# A nanobody interface with a Cyanobium gracile anti-anti-sigma factor

The target is the anti-anti-sigma regulatory factor (antagonist of anti-sigma factor) from Cyanobium gracile.

Target sequence: MIHPSGILDEVSGRALLGEVCQALSAGEERVVIACEGITFMDSNGFSALVRCLKKVREAGHRLSLQSPGPQMKMVLEMTGTDKIFEVV

Starting nanobody, numbered sequentially along the chain: QVQLVETGGGLVQPGGSLRLSCAASGFDFSKSWIGWARQVPGKGLEWVSYIFDDGTTLYQDSVKGRFTISRDNAKSTVYLQMNSLKPEDTAVYYCATPLNKGLRGPDSLSWGQGTQVTVSS

A model of the two together, with the target as the first chain:
Amino acid sequence: MIHPSGILDEVSGRALLGEVCQALSAGEERVVIACEGITFMDSNGFSALVRCLKKVREAGHRLSLQSPGPQMKMVLEMTGTDKIFEVV
Amino acid sequence: QVQLVETGGGLVQPGGSLRLSCAASGFDFSKSWIGWARQVPGKGLEWVSYIFDDGTTLYQDSVKGRFTISRDNAKSTVYLQMNSLKPEDTAVYYCATPLNKGLRGPDSLSWGQGTQVTVSS
Repeated sequence: MIHPSGILDEVSGRALLGEVCQALSAGEERVVIACEGITFMDSNGFSALVRCLKKVREAGHRLSLQSPGPQMKMVLEMTGTDKIFEVV
Repeated sequence: QVQLVETGGGLVQPGGSLRLSCAASGFDFSKSWIGWARQVPGKGLEWVSYIFDDGTTLYQDSVKGRFTISRDNAKSTVYLQMNSLKPEDTAVYYCATPLNKGLRGPDSLSWGQGTQVTVSS
């Protein structure tokens, strides 16, 4: 399980993608991002999250977002991707 | 000032094809994501597809395999190729992009004027 914290932006999003890739290399079939610690997601952070989803799907695996906060939920709803991301 | 202009809509028979264009100005197009959404008569707005600065694409399930989004950074233009059109694809199609990096509500997006697509049997 991956635990990003603070603002999900271009820099932290790149780090998050690296952690997702490491989890996939370790053979994880379900990658879970614990979103409780994310206080804000900007448009570059959203782009990074989509890249994470693409990477996990290319590996034939599943990505789950755990406990996204209100602002993150709003972004997912505003972009219509709440129907695409699995939220647990 | 961010500006988006959609073109390419029209009337087409079921099974037909259309290509929409979204000409963009007033921002760093090469570093932005752009999305297509549609307003279906009698329904709310629904997102259709996105293209990101690195070329990553995302599609709503109902259009996957039929619609293709692409971008030409030299022309600051996003395209939506729509194949195998169905009557339920009838809508006003809008492109949108973030006004800034903050995403604090629906008014964080800039929208074009829209282009009508009508698929009539």

All structures and binding changes described here are computational predictions, not experimental observations.

## Contacts across the three binding loops

The first mutant changes the binder's Trp33 to Leu in CDR1 and Tyr50 to Phe in CDR2, and the predicted effect on binding is unfavorable. In the starting design, which serves as the baseline, Trp33 lies against the target's Ser43 and Phe46, and Tyr50 against Thr79 and Thr81. They also hydrogen-bond to the backbones of Ser43 and Thr79, respectively. The mutant has no reliable bound structure. Neither new side chain can form a hydrogen bond, so either mutation could be responsible.

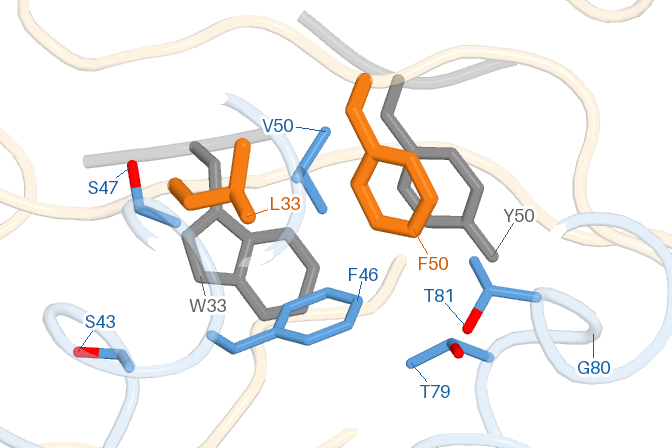
Trp33 to Leu and Tyr50 to Phe, with old side chains in gray, new ones in orange, and target residues including Ser43, Phe46 and Thr79 in blue. In every panel, a dashed line is a polar contact in that particular model; the description keeps to bonds found in a majority of the models.

For Asp54 to Gln in CDR2, the prediction is that binding goes down. Asp54 rests against the target's Arg51 and forms a salt bridge with it. Glutamine is longer and neutral, so the missing charge pair is a plausible cause, although the mutant cannot be placed with confidence.

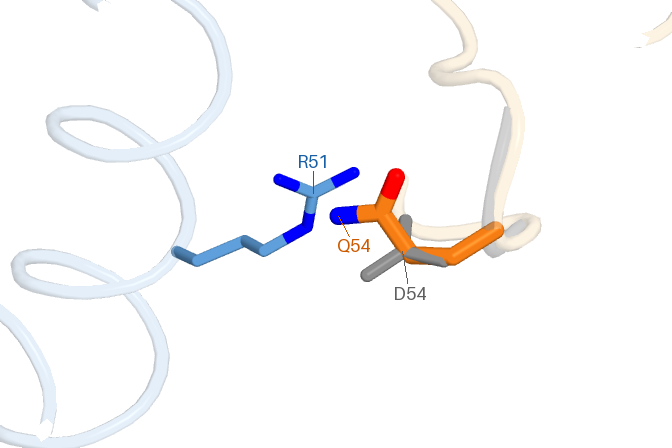
Asp54 to Gln beside target Arg51, superimposed on the baseline pose.

With Phe52 to Leu and Tyr59 to Asn in CDR2, plus Leu103 to Ala in CDR3, modelled binding is lower. Phe52 covers the target's Phe46, Ser47 and Val50, while Tyr59 only grazes Ile84. Leu103 fits among the target's Asp42, Ser43, Val75 and Met78. No dependable complex emerges. Shrinking two well-packed side chains probably costs hydrophobic contact, but the three mutations cannot be weighed separately.

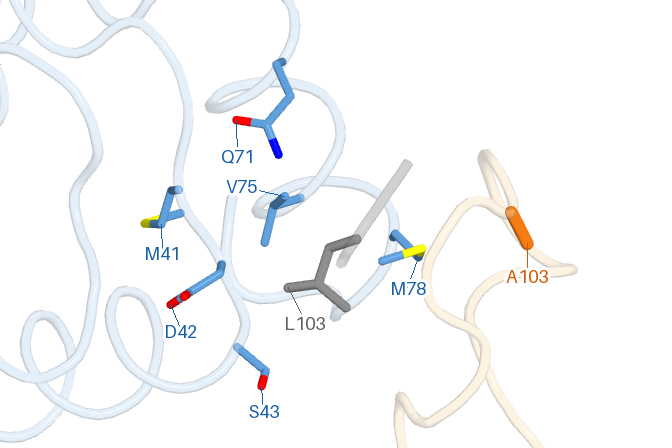
Leu103 to Ala, overlaid on the baseline pose among target Asp42, Ser43, Val75 and Met78.

The computed verdict on Pro98 to Asn with Gly105 to Tyr, both in CDR3, is reduced binding. Pro98 sits against the target's Ser43, and Gly105 brushes Met74 and Met78. Where their replacements lie is uncertain. Proline restricts a backbone and glycine frees it, so replacing both may alter the shape of the loop.

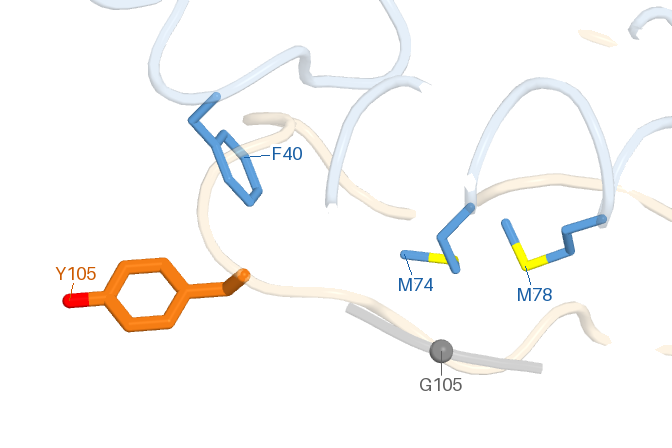
Gly105 to Tyr, placed on the baseline pose near target Phe40, Met74 and Met78.

Also in CDR3, the combination of Lys101 to Asn, Gly105 to Glu and Pro106 to Ser is predicted to be unfavorable. Lys101 hydrogen-bonds to the target's Ser43, backbone to backbone, while the other two positions lightly touch the target's methionines. Asparagine could in principle keep that bond. A change in loop shape, or a charge beside nonpolar surface, may be to blame, but there is no trustworthy pose to check.

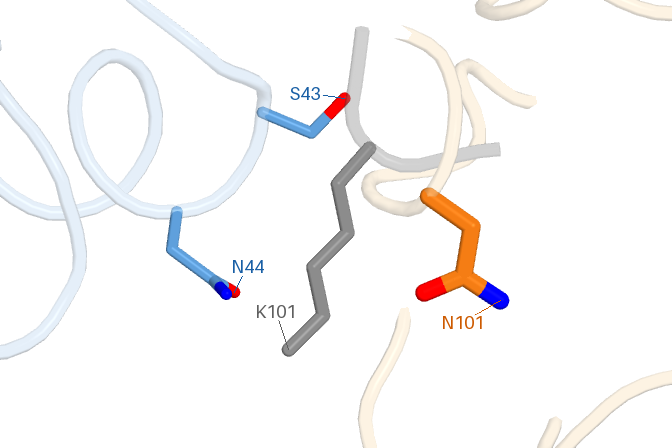
Lys101 to Asn beside target Ser43 and Asn44.

## The surface around Thr79, Arg51 and Phe40

For Tyr50 to His in CDR2, the prediction is that binding goes up. Histidine keeps the hydrogen bond to the backbone of the target's Thr79 but gives up tyrosine's packing against Thr79 and Thr81. Meanwhile, the binder's Trp33 gains contact with Thr79. The smaller ring may satisfy the backbone while leaving its neighbor room to settle. This mutant becomes the baseline.

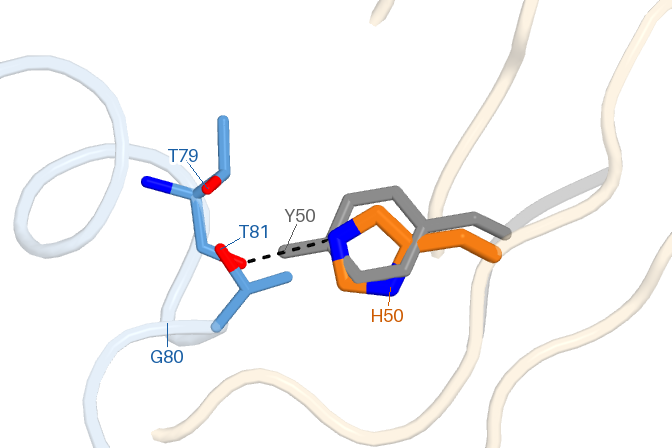
Tyr50 to His beside target Thr79, Gly80 and Thr81.

When Asp54 to Gln is made on the His50 baseline, expected binding is much lower. The mutation again removes a salt bridge to the target's Arg51 and leaves no convincing bound arrangement. The two results suggest that this part of CDR2 depends on negative charge facing the arginine.

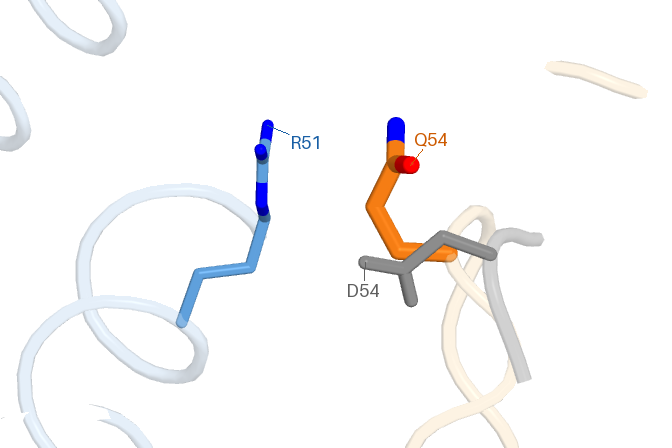
Asp54 to Gln beside target Arg51.

The computed verdict on Gly102 to Ala in CDR3 is improved binding. Neither residue makes a consistent contact with the target, so the contacts do not explain the gain. Alanine allows fewer backbone conformations and may steady the loop next to the binder's Leu103. Ala102 is carried forward.

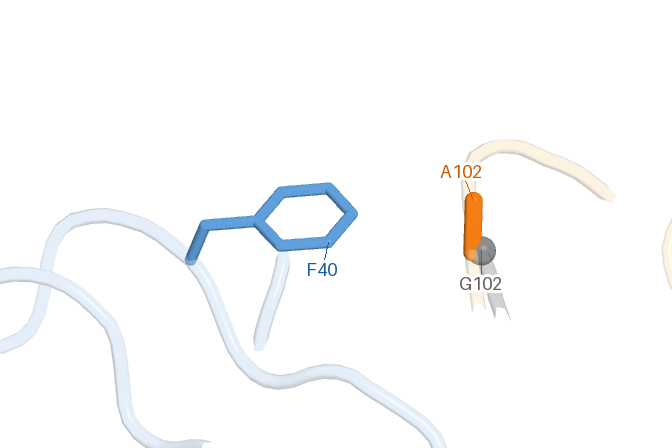
Gly102 to Ala, shown with target Phe40.

Together, Asp54 to Gln and Thr56 to Asp in CDR2 and Gly105 to Asn in CDR3 have a favorable predicted effect. Asp56 keeps threonine's contact with the target's Lys54 and adds packing and a salt bridge with Arg51. Gln54 lies against that arginine and hydrogen-bonds to it through both side chain and backbone. The binder's Asp53 loses its own bridge to Arg51, while its Thr57 gains a backbone hydrogen bond to Lys54. Asn105, like glycine, only skims the target's Met74 and Met78.

Since Asp54 to Gln scores poorly alone, a reasonable inference is that Asp56 takes over the charge pairing and lets glutamine contribute hydrogen bonds. No single mutation can be credited, and all three enter the baseline.

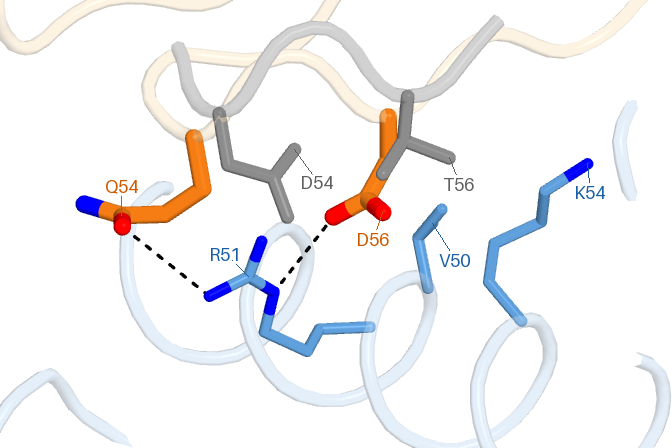
Thr56 to Asp and Asp54 to Gln beside target Val50, Arg51 and Lys54.

With Trp33 to Phe in CDR1 and Leu99 to Lys in CDR3, modelled binding is higher. Phe33 trades the hydrogen bond to the target's Ser43 for packing and stays against Phe46 and Thr79. The backbone of the binder's Lys31 gains a hydrogen bond to the target's Asn44. Position 99 has no persistent target contact before or after, though it may act indirectly. Tryptophan's hydrogen bond thus appears dispensable here, and both mutations are kept.

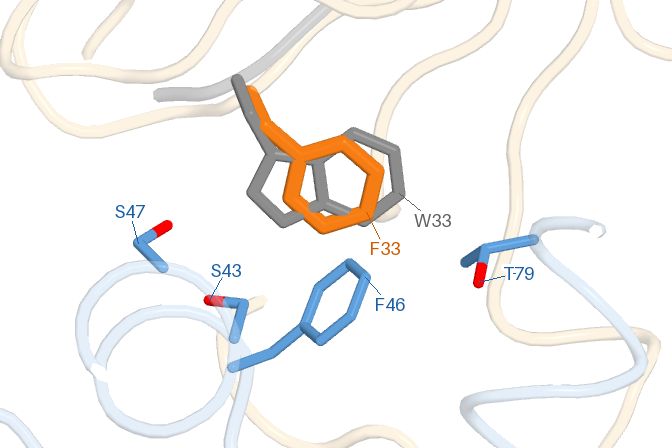
Trp33 to Phe among target Ser43, Phe46, Ser47 and Thr79.

## The methionine patch and the helix from Ser43 to Lys54

The computed verdict on Gln54 to Asp, Asp56 to Asn and Leu103 to Ser is sharply reduced binding. The two CDR2 mutations move the negative charge back to position 54, probably disturbing the network around the target's Arg51. In CDR3, a small polar serine replaces the leucine that meets the target's Val75 and Met78. With no reliable pose, the loss could come from either site or both.

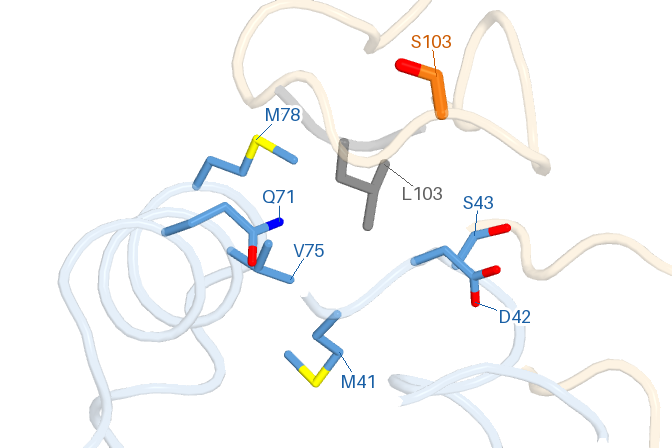
Leu103 to Ser, superimposed on the baseline pose near target Asp42, Gln71, Val75 and Met78.

For Leu109 to Ala in CDR3, the prediction is that binding falls steeply. Leu109 leans on just one target residue, Met78, yet trimming it to a methyl group leaves the complex poorly defined. The leucine may help bury the methionine, support the fold of CDR3, or both. A residue with little contact is therefore not necessarily free to change.

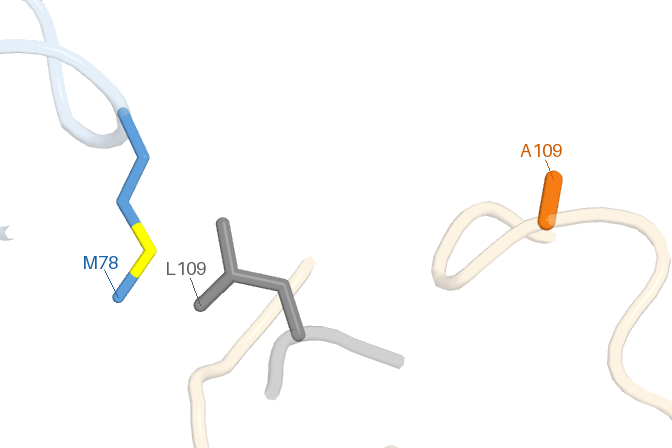
Leu109 to Ala, overlaid on the baseline pose beside target Met78.

With Lys31 to His, Asp56 to Trp and Ser108 to Ile, one in each CDR, expected binding is far lower. Lys31 bonds to the target's Asn44 through its backbone, and Ser108 scarcely reaches Met78. Asp56 instead pairs its charge with the target's Arg51, which a bulky, neutral tryptophan cannot do. That makes it the likeliest cause, although the mutation is not isolated and the new contacts are uncertain.

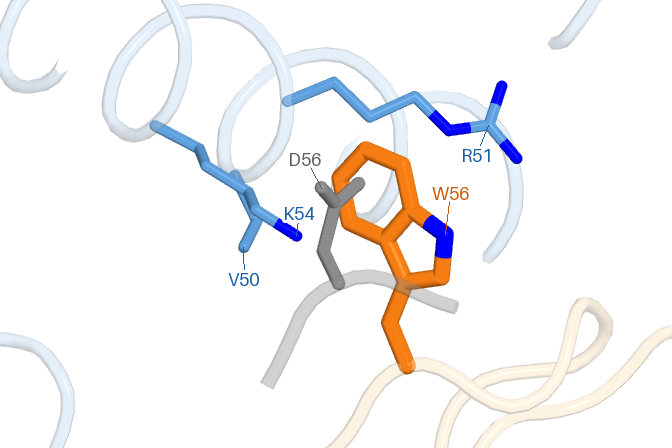
Asp56 to Trp beside target Val50, Arg51 and Lys54.

The modelled verdict on Phe52 to Leu alone, in CDR2, is greatly reduced binding. Leucine still meets the target's Ser47 and Val50 but no longer reaches Phe46. Elsewhere, the binder's Lys31 and Gln54 lose their backbone hydrogen bonds, and Asp56 loses its packing against Arg51. The binder's Asp53 regains its salt bridge, while its Lys64 comes near the target's Arg57, a like charge. The contact between the two aromatic rings seems to help seat the surrounding loops.

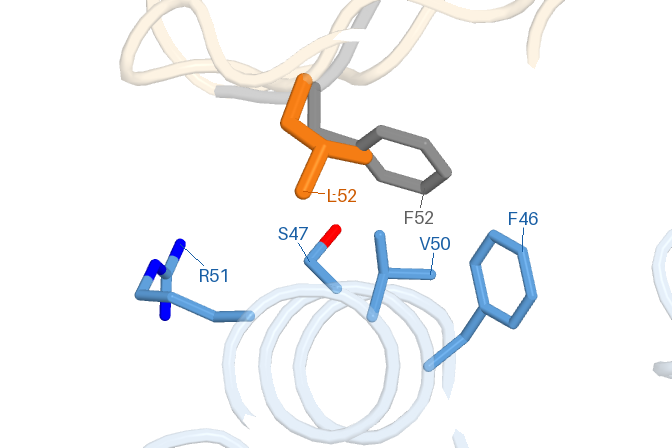
Phe52 to Leu among target Phe46, Ser47, Val50 and Arg51.

Changing the binder's Phe33 to Gln, Asp56 to Glu and Lys101 to Gln is predicted to be strongly unfavorable. Gln33 puts a polar amide where a ring lay against the target's Ser43, Phe46 and Thr79. Glu56 keeps its charge but may be too long for the arrangement around Arg51, and Gln101 could in principle retain the backbone bond to Ser43. Loss of the ring is a plausible explanation, though no credible pose supports it.

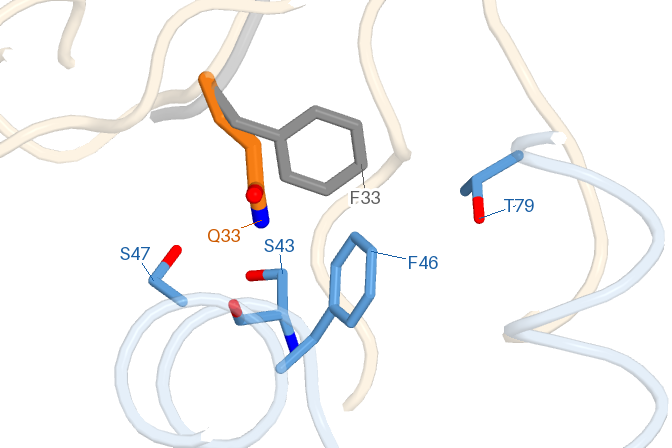
Phe33 to Gln, placed on the baseline pose near target Ser43, Phe46 and Thr79.

For Leu103 to Arg in CDR3, the prediction is that binding drops sharply. Leucine nestles against the target's Asp42, Ser43, Val75 and Met78, with its backbone hydrogen-bonded to Gln71. Although Asp42 offers a possible charge partner, the arginine mutant finds no well-defined position. The site appears to need a compact hydrophobic side chain, and burying a long, charged one is probably costly.

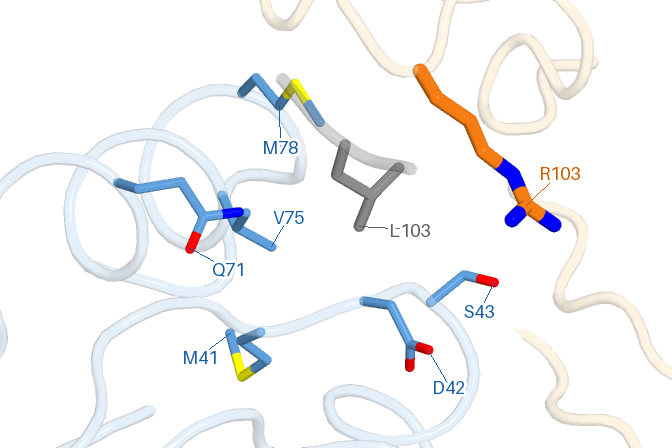
Leu103 to Arg, superimposed on the baseline pose among target Asp42, Gln71, Val75 and Met78.

With Ala102 to Val and Leu103 to Gln in the same loop, computed binding is much lower. Ala102 makes only glancing contact with the target's Phe40, and a branched valine might strain the loop. Glutamine is near leucine in size but would bring a polar group against the target's Val75 and Met78. The bound geometry is unresolved, and valine's share is unknown, but the result agrees with the other replacements of Leu103.

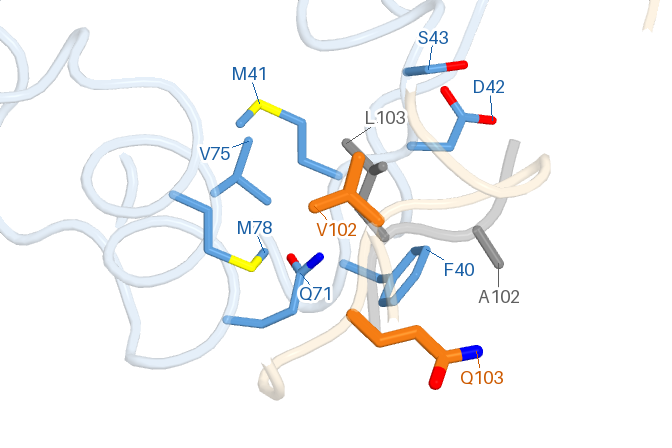
Ala102 to Val and Leu103 to Gln near target Phe40, Asp42, Val75 and Met78.

The predicted verdict on the binder mutations Lys31 to Pro, Asp56 to Arg and Asn105 to Asp is severely reduced binding. Proline constrains the stretch of backbone that bonds to the target's Asn44. Arg56 would face the target's Arg51 and Lys54 with a like charge, and Asp105 would add a charge near Met74 and Met78. Repulsion at position 56 is the simplest reading, but the mutant cannot be placed reliably and all three may contribute.

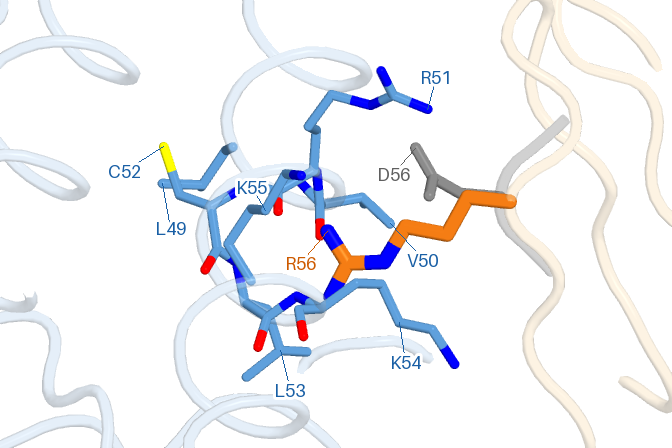
Asp56 to Arg, overlaid on the baseline pose near target Val50, Arg51 and Lys54.

## The interface as a whole

The best design carries Trp33 to Phe, Tyr50 to His, Asp54 to Gln, Thr56 to Asp, Leu99 to Lys, Gly102 to Ala and Gly105 to Asn. Its predicted binding is far better than that of the starting nanobody, and its interface is modelled with confidence.

Final sequence: QVQLVETGGGLVQPGGSLRLSCAASGFDFSKSFIGWARQVPGKGLEWVSHIFDQGDTLYQDSVKGRFTISRDNAKSTVYLQMNSLKPEDTAVYYCATPKNKALRNPDSLSWGQGTQVTVSS

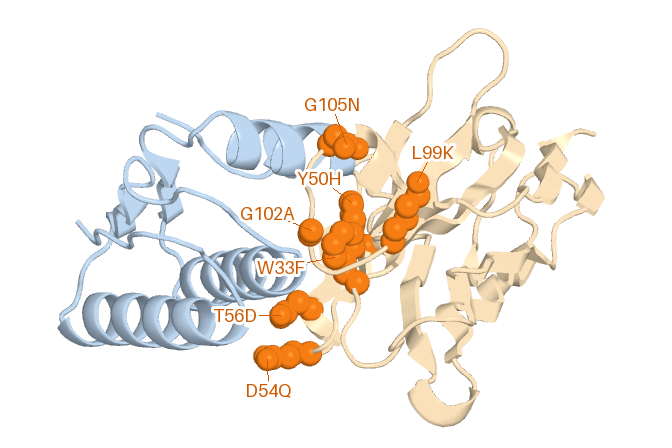
The final complex, with the target in pale blue, the binder in pale orange and side chains that differ from the start as orange spheres.

The predictions favor a binder that covers two hydrophobic areas of the target. Around the target's Phe46 and Val50, they favor aromatic rings at binder positions 33 and 52, with the most direct evidence for Phe52. Around the target's Val75 and Met78, they favor leucines at binder positions 103 and 109. The binder's Trp47, Leu58 and Arg104 add packing, but their importance is untested.

The favored polar contacts include histidine at binder position 50, bonded to the backbone of the target's Thr79. The target's Arg51 and Lys54 are best met by a negative charge with hydrogen-bonding partners alongside, here the binder's Asp56 with Gln54. Away from close contact, alanine is preferred to glycine at binder position 102.

The predictions argue against shrinking the binder's Phe52 or Leu109, making its position 103 small, polar or charged, and removing the acid at position 54 or 56 without supplying another beside the target's Arg51. More tentatively, since they are only changed alongside other residues, the CDR3 prolines at 98 and 106 appear best left in place.